Changing a minibinder against a cyanobacterial epimerase/dehydratase

The target is an NAD-dependent epimerase/dehydratase from Cyanobacteriota, possibly a single domain of it. Its site is mostly loops plus a short helical stretch, and the 92-residue binder meets it mainly with helices 2 and 4.

Target: MTAALILVAGATGGVGQLAVAKALEKGFTVRVLTRQADKAKQMFGDRVEIAVGDIRQPNTLPAAVQNVTHIICCTGTTAFPSAKWDFQNFFSAQNSPQQVDAVGVKNLVAAAPQDLQRFVFVSSCGVLRKKQFPFSILNAFGVLDAKQEGEEAIATSGLPYTIIRPGRLIDSPYTSYDLNTLLKATTDGKLAVVVGTGDTLVGDTSRIDVATACVECISDPVTVNKTFEIVNSGARPEITDWEALFAQLN

Starting binder: SYMSKLSEKDQKELFKLVDKLIELIDKGASDKKIAKQAKQIVDFLVKRVDDVEVALKIVDELYEEMLKKYGNKNLKAYFQIIEDGIIDYYNN

Computed backbone of the complex, before any changes:
């Protein structure tokens, strides 16, 4: 029986930082995949293994996935072209949705150990509603197209997977600008966690609830090969019953 | 007001960019044209405002002003897209 080793891709991002924190709280051994080893060391210290690599560069991945039992892929990029993209070619920019959420995810899937126990992917609400307002505006530069390509690569890989589609990411009262502050934040929820299937839900989702769902699904066999939406809605109980939420996916 | 952190010239240009966005929405312009206009608003703000909280407060004030000017139009989702673009810039 192999001890669990969770690789978190996108570990220095908003959801990814919180996923690392939640996995550590659960007692998992965590490796982070990062282009920025110094930033990851500053954020996580000695609490994680650090693998330097880039999902867009396949030759960096074999060492990163060695002995990994689970992957939480929280990679993502901006919906809009930004100064951090190559403004001359939005769809081929190195940090574009196509390069990160499609090409990069395909590379990570291809590199994953064949005996991987779960591939968890943070996708988005709206990947099946790309022609409907407001998702059609969100997808104007291809972010939902890229997420859907990543989903398809995972779903056809033969790997056990869970695909999580959050709504609009909102972390009231905190802005998402200071990600180190978010790592220390308590859950922003006055609203409950709600799950759905078929890309039918609309709403906002706190990053802490997305991250918690990513970690909670690893231990729950009901979520194997499931794709679901997660949004915040309704009155929040004192304790979120993830087992009961995931039971709705059957 | 947070808008006052922009010069009067910049305030007028910002309102012009948003008026153009609403014009494109009213005409039934393509989603790509609307998204490009939203991106211009994001770019305008992030070039001139260093603090993400200040930028988001400016968008809140701008939203309130556009509701006064244009009445009950379905603008909220478009302004949420602008806010998300701003947050993405500062987090990436």
């Amino acid at each position: 029986m192999t001890a669990a080793l969770i690789l978190v891709a996108g570990a220095t991002g908003g959801v990814g930082q919180l996923a690392v924190a939640k996995a550590l709280e659960k007692g998992f051994t965590v490796r982070v995949l990062t282009r920025q080893a110094d930033k990851a060391k500053q954020m996580f210290g000695d609490r994680v293994e650090i693998a330097v690599g880039d999902i867009r560069q396949p030759n960096t991945l074999p060492a990163a996935v060695q002995n990994v039992t689970h992957i939480i892929c929280c990679t993502g990029t901006t919906a809009f072209p930004s100064a951090k993209w190559d403004f001359q070619n939005f769809f081929s920019a190195q940090n574009s949705p196509q390069q990160v959420d499609a090409v990069g995810v395909k590379n990570l899937v291809a590199a994953a150990p064949q005996d991987l126990q779960r591939f968890v992917f943070v996708s988005s609400c709206g990947v099946l509603r790309k022609k409907q307002f407001p998702f059609s505006i969100l997808n104007a530069f291809g972010v939902l197209d890229a997420k859907q390509e990543g989903e398809e690569a995972i779903a056809t890989s033969g790997l056990p997977y869970t695909i999580i589609r959050p709504g609009r990411l909102i972390d009231s009262p905190y802005t998402s600008y200071d990600l180190n502050t978010l790592l220390k934040a308590t859950t922003d929820g006055k609203l409950a966690v709600v799950v759905g299937t078929g890309d039918t839900l609309v709403g906002d989702t706190s990053r802490i609830d997305v991250a918690t769902a990513c970690v909670e699904c690893i231990s729950d066999p009901v979520t194997v090969n499931k794709t679901f939406e997660i949004v915040n809605s309704g009155a929040r109980p004192e304790i979120t019953d993830w087992e009961a939420l995931f039971a709705q996916l059957n | 007001s947070y808008m006052s952190k922009l010069s009067e010239k910049d305030q007028k240009e910002l309102f012009k960019l948003v008026d153009k966005l609403i014009e494109l929405i009213d005409k039934g312009a393509s989603d790509k044209k609307i998204a490009k206009q939203a991106k211009q608003i994001v770019d305008f703000l992030v070039k001139r405002v260093d603090d993400v909280e200040v930028a988001l407060k400016i968008v809140d004030e701008l939203y309130e002003e556009m509701l006064k000017k244009y009445g009950n139009k379905n603008l909220k989702a478009y302004f949420q897209i602008i806010e998300d673009g701003i947050i993405d810039y500062y987090n990436n």

The structures and binding effects here may be plausible, but all are computed, not measured. Changes are always in the binder, and each mutant is compared with the working design, the best so far.

1. Valine 52 goes to glutamate, leucine 56 to phenylalanine, glutamate 83 to aspartate and tyrosine 89 to threonine. Val52 and Leu56 graze target Thr175, Glu83 salt-bridges target Arg168, and Tyr89 makes a backbone hydrogen bond with target Lys84. By the model, the mutant is far less likely to bind. No reliable pose emerges to separate the causes.

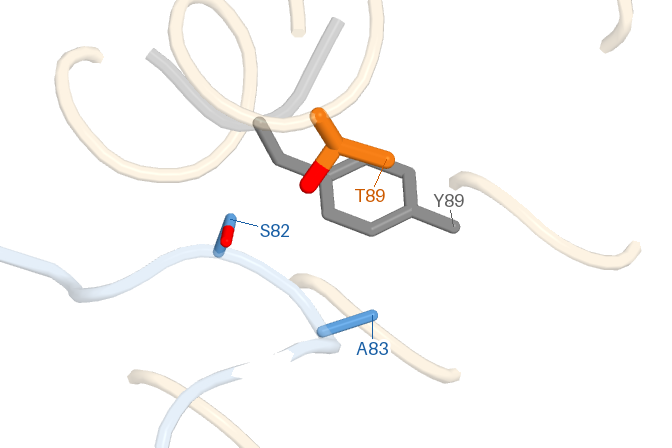
Tyrosine 89 to threonine near target Ser82 and Ala83, with the old side chain gray, the new one orange and target residues blue. Throughout, dashed lines are the polar contacts of just the one model drawn; a bond that most other predictions lack is treated as absent in the text.

2. Lysine 32 goes to isoleucine and alanine 35 to methionine. Lys32 brushes target Ala140 and Phe141, while Ala35 rests on Phe141. This mutant is more likely to bind, by the model, and becomes the working design. Ile32 packs against target Phe141, and Met35 spans Phe80, Ala140 and Phe141. Better nonpolar coverage probably outweighs a lost hydrogen bond from binder Asp31 to target Ser136.

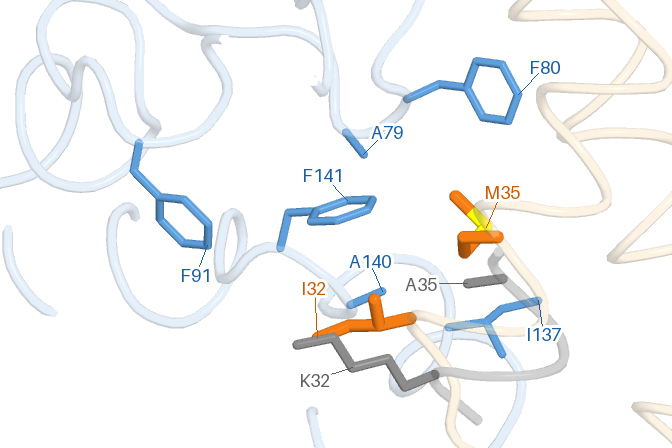
Lysine 32 to isoleucine and alanine 35 to methionine, with target Phe80, Ile137, Ala140 and Phe141.

3. Leucine 56, now lying against target Thr175, goes to phenylalanine alone. The model finds binding far less likely. The ring still touches Thr175, but binder Asn91 loses target Ser176 and its hydrogen bond to the Tyr177 backbone. The extra bulk may disturb the fit along this loop.

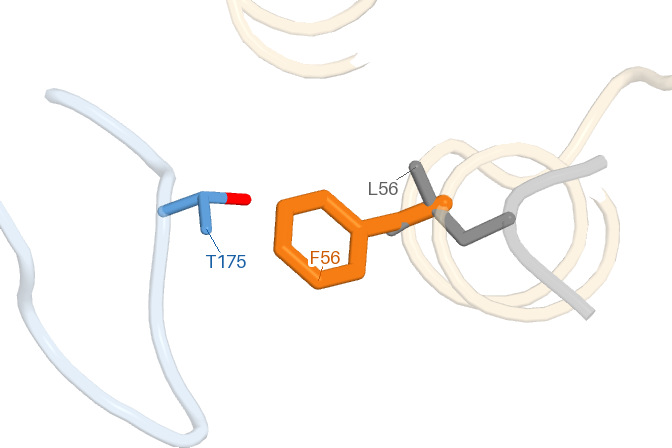
Leucine 56 to phenylalanine beside target Thr175.

4. Asparagine 74, touching target Phe133, goes to leucine, and glutamine 80, touching target Arg168, to glycine. Binding becomes far less likely in the model. Leu74 keeps its contact and Gly80 makes a backbone hydrogen bond with Arg168, but binder Asn91 loses its hydrogen bonds to the target. Glycine may loosen helix 4, though neither change is isolated.

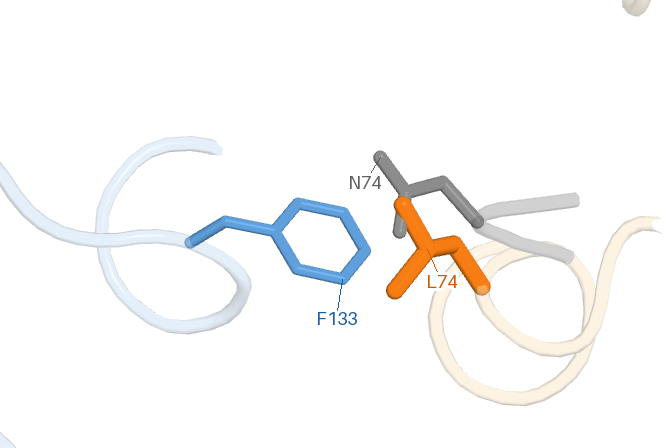
Asparagine 74 to leucine beside target Phe133.

5. Methionine 35 goes to tryptophan, lysine 39 to glutamine, aspartate 84 to histidine and isoleucine 87 to methionine. On the target, Met35 covers Phe80, Ala140 and Phe141; Lys39 touches Phe80, Pro81 and Phe87; Asp84 pairs with Arg168; and Ile87 meets Thr175 and Tyr177. The mutant is predicted to be far less likely to bind, and has no dependable pose. Crowding or the missing charge could be responsible.

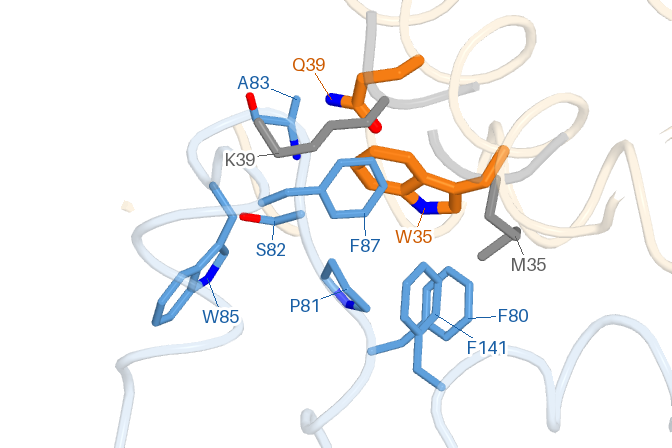
Methionine 35 to tryptophan and lysine 39 to glutamine, with target Phe80, Pro81, Phe87 and Phe141.

6. Aspartate 31 goes to asparagine, tyrosine 78 to lysine, glutamate 83 to leucine and asparagine 92 to histidine. Their respective target partners are Ile137, Phe133 with Ile137, Arg168, and, faintly, Lys84 and Tyr177. By the model, binding is far less likely. The pose is uncertain, but giving up both a ring and a salt bridge is plausibly costly.

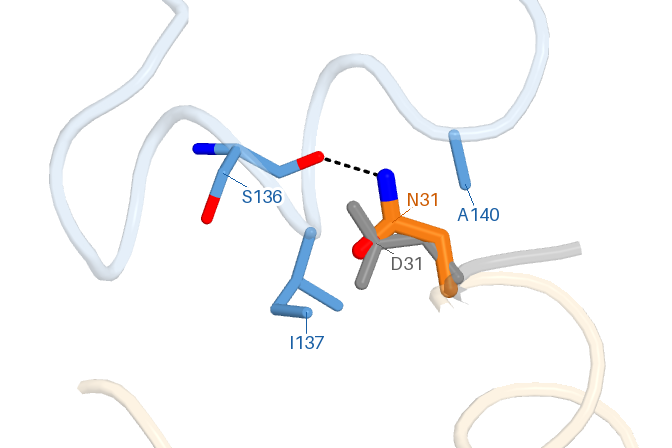
Aspartate 31 to asparagine near target Ser136, Ile137 and Ala140.

7. Alanine 38, against target Phe80, goes to methionine, and aspartate 88, skimming target Tyr177, to phenylalanine. The model rates this pair far less likely to bind. It cannot place the binder with confidence, so the cause stays open.

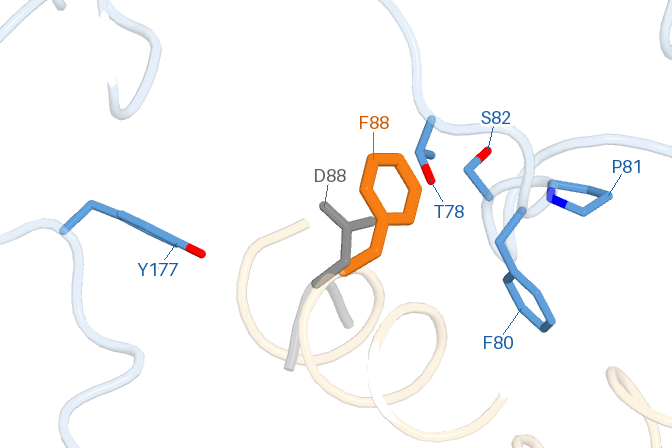
Aspartate 88 to phenylalanine near target Thr78, Phe80 and Tyr177.

8. Tyrosine 78, which lies against target Phe133 and Ile137, goes to valine. The mutant is far less likely to bind, by the model. Val78 makes no lasting contact, the binder shifts, and its Ala38 and Lys39 leave target Phe80. Valine is probably too short to replace the ring, and it suits helices poorly.

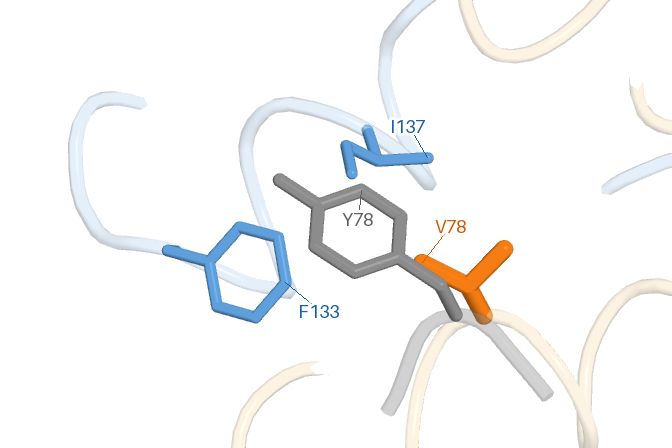
Tyrosine 78 to valine with target Phe133 and Ile137.

9. Aspartate 31 goes to histidine, isoleucine 32 to valine, asparagine 91 to alanine and asparagine 92 to histidine. On the target, Asp31 touches Ile137, Ile32 touches Phe141, Asn91 hydrogen-bonds to the Thr175 and Tyr177 backbone, and Asn92 grazes Lys84 and Tyr177. The model makes binding less likely. His31 gains a hydrogen bond to the target Ser136 backbone, but Val32 hardly reaches Phe141, and Ala91 and His92 hold nothing. The losses apparently dominate.

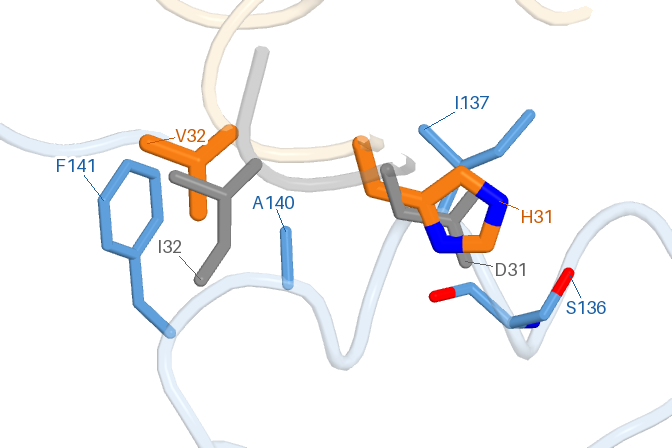
Aspartate 31 to histidine and isoleucine 32 to valine, with target Ser136, Ile137, Ala140 and Phe141.

10. Methionine 35 goes to alanine, lysine 39 to phenylalanine, glutamine 80 to glutamate and asparagine 91 to serine. Met35 and Lys39 flank target Phe80, Gln80 touches target Arg168, and Asn91 holds the target's 175–177 loop. This combination is less likely to bind, by the model. Glu80 gains a salt bridge to Arg168 and Phe39 reaches target Phe90. However, Ala35 lets go of target Ala140 and Ser91 lacks the hydrogen bonds, which may cost more.

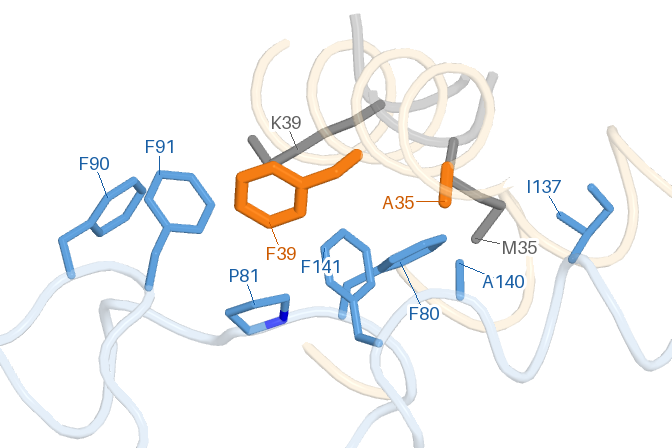
Methionine 35 to alanine and lysine 39 to phenylalanine, with target Phe80, Pro81, Phe90 and Phe141.

11. Isoleucine 32, against target Phe141, goes to methionine, and asparagine 92, grazing target Lys84 and Tyr177, to tyrosine. Predicted binding is far less likely. Tyr92 settles on Tyr177, but Met32 only brushes Phe141, and the binder moves, taking its Ala38 and Lys39 off target Phe80. Either change could drive the shift.

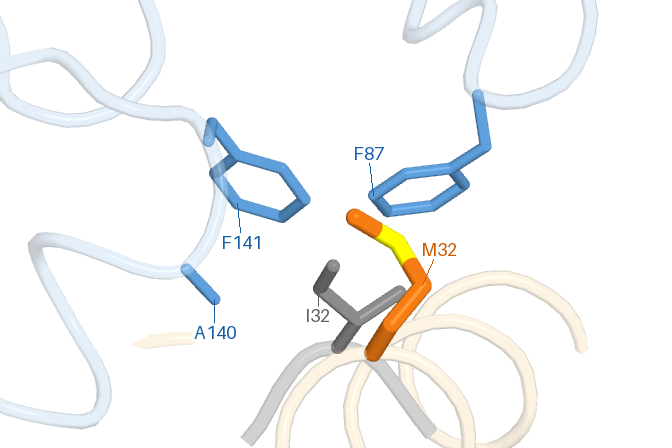
Isoleucine 32 to methionine with target Phe87, Ala140 and Phe141.

12. Aspartate 31 goes to glutamate, glutamine 80 to glutamate, aspartate 84 to tyrosine and asparagine 91 to methionine. Asp31 touches target Ile137, Gln80 and Asp84 meet target Arg168, and Asn91 holds the 175–177 loop. By the model, the mutant is far less likely to bind. No trustworthy pose results, and removing the Asp84 charge and the Asn91 amide are both candidate causes.

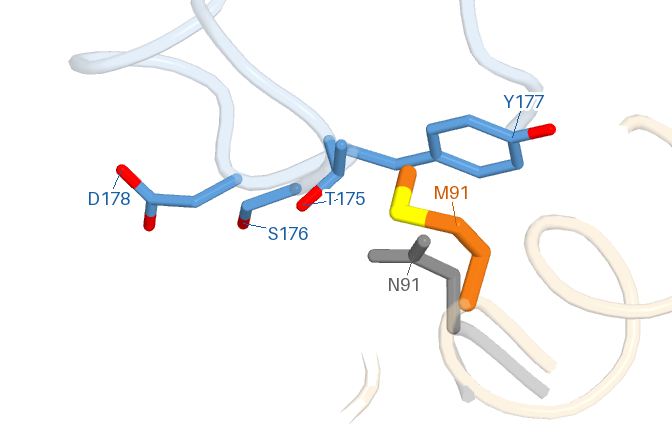
Asparagine 91 to methionine, laid onto the working design's pose, with target Thr175, Ser176 and Tyr177.

13. Alanine 38 goes to arginine, glutamate 53 to arginine, tyrosine 78 to tryptophan and glutamine 80 to asparagine. Their respective target partners are Phe80, Thr175 (by hydrogen bond), Phe133 with Ile137, and Arg168. The model judges binding far less likely. Arg38 hydrogen-bonds to the target Pro81 backbone and Asn80 stays on Arg168, but Arg53 loses Thr175 and Trp78 loses Phe133. Those losses may contribute.

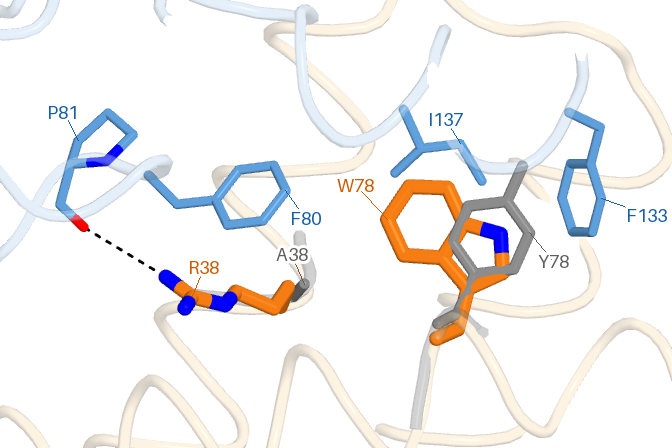
Tyrosine 78 to tryptophan and alanine 38 to arginine, with target Phe80, Pro81, Phe133 and Ile137.

14. Asparagine 91, hydrogen-bonded to the backbone of target Thr175 and Tyr177, goes to phenylalanine. This leaves the binder far less likely to bind, by the model. The ring lies against target Pro173, Tyr174 and Thr175, while binder Asp31 loses target Ile137. Nonpolar packing seems a poor substitute for an amide that pairs with exposed backbone.

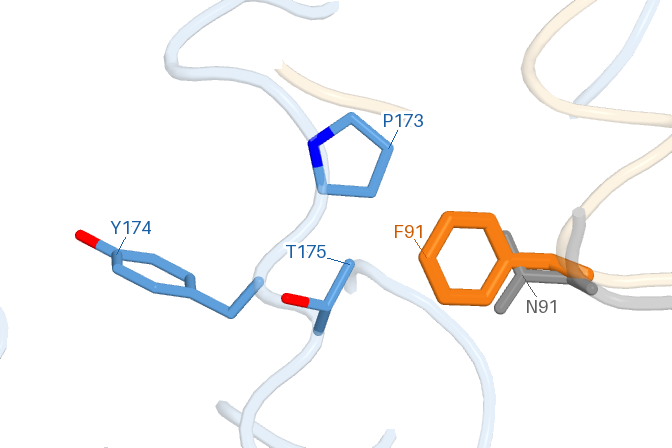
Asparagine 91 to phenylalanine, with the old binder laid onto the new pose, beside target Pro173, Tyr174 and Thr175.

15. Aspartate 31 goes to proline, glutamine 40 to lysine, glutamine 80 to glutamate and isoleucine 87 to threonine. Asp31 touches target Ile137, Gln40 has no regular partner, Gln80 touches target Arg168, and Ile87 meets target Thr175 and Tyr177. The model finds this mutant more likely to bind, so it becomes the working design. Pro31 covers Ile137 and Ala140, Glu80 salt-bridges Arg168, Thr87 keeps Tyr177, and Lys40 stays free. The added packing and charge pairing may both help, though Glu80 also appears in mutants 10 and 12.

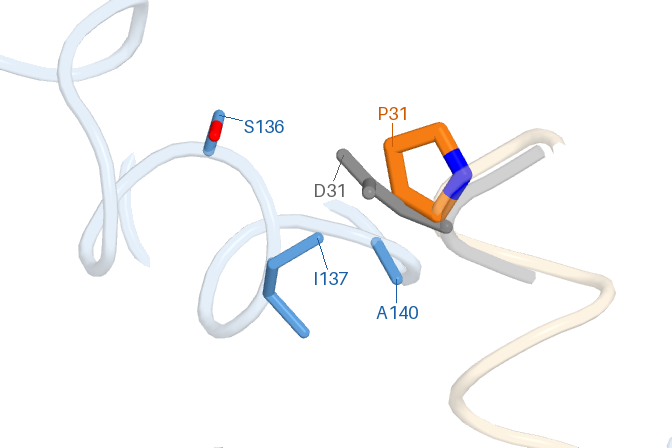
Aspartate 31 to proline with target Ser136, Ile137 and Ala140.

16. Alanine 38, now only grazing target Phe80, goes to leucine. Binding is more likely, by the model, and the change is carried forward. Leu38 just brushes target Ile137, which binder Tyr78 no longer packs against, so the contacts do not explain the gain.

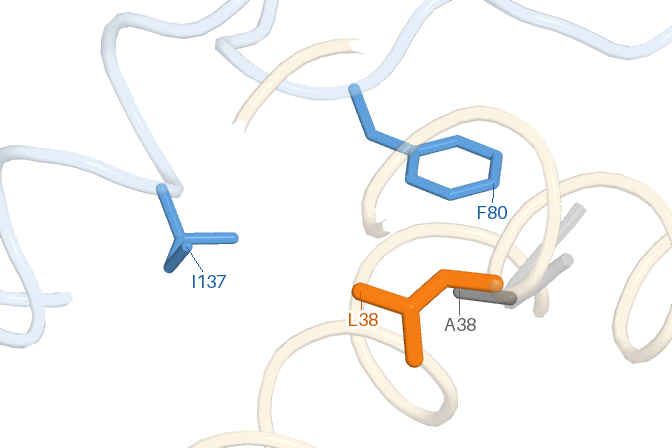
Alanine 38 to leucine with target Phe80 and Ile137.

17. Glutamate 80, salt-bridged to target Arg168, goes to aspartate. By the model, the mutant is about as likely to bind, and Glu80 stays. Asp80 keeps the bridge, although binder Lys76 comes near the like-charged Arg168. Either acid's length appears adequate.

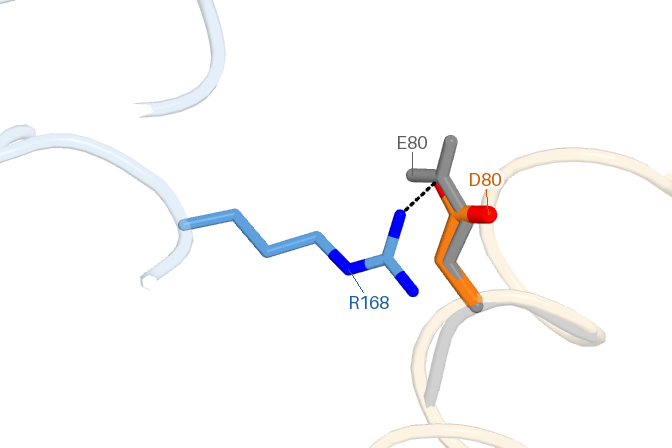
Glutamate 80 to aspartate beside target Arg168.

The best design is mutant 16, which includes the changes from mutants 2 and 15. It has a confidently predicted interface and is far more likely to bind than the start, by the model.

Final binder: SYMSKLSEKDQKELFKLVDKLIELIDKGASPIKIMKQLKKIVDFLVKRVDDVEVALKIVDELYEEMLKKYGNKNLKAYFEIIEDGITDYYNN

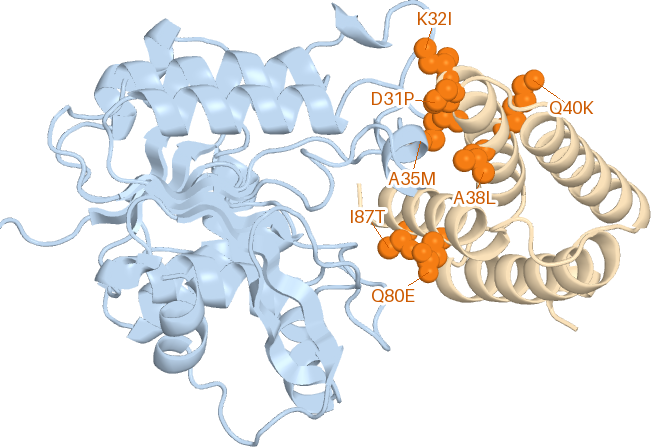
The final complex, with the target pale blue, the binder pale orange and side chains that differ from the start as orange spheres.

The predictions favor nonpolar cover for target Phe80, Ile137, Ala140 and Phe141, supplied by binder Pro31, Ile32, Ile34, Met35, Val42 and Ile81. They also favor leucine over alanine at binder position 38 and tyrosine at 78, against target Phe133. Target Arg168 draws acids at binder positions 80, 83 and 84, with glutamate or aspartate serving at 80. The target's 175–177 loop suits binder Leu56 beside Thr175 and Asn91 hydrogen-bonded to its backbone.

The clearest things to avoid, each tested alone, are phenylalanine at binder position 56 or 91 and valine at 78. Removing the acid at 83 or 84 also looks risky in the predictions, but that evidence comes only from combined changes.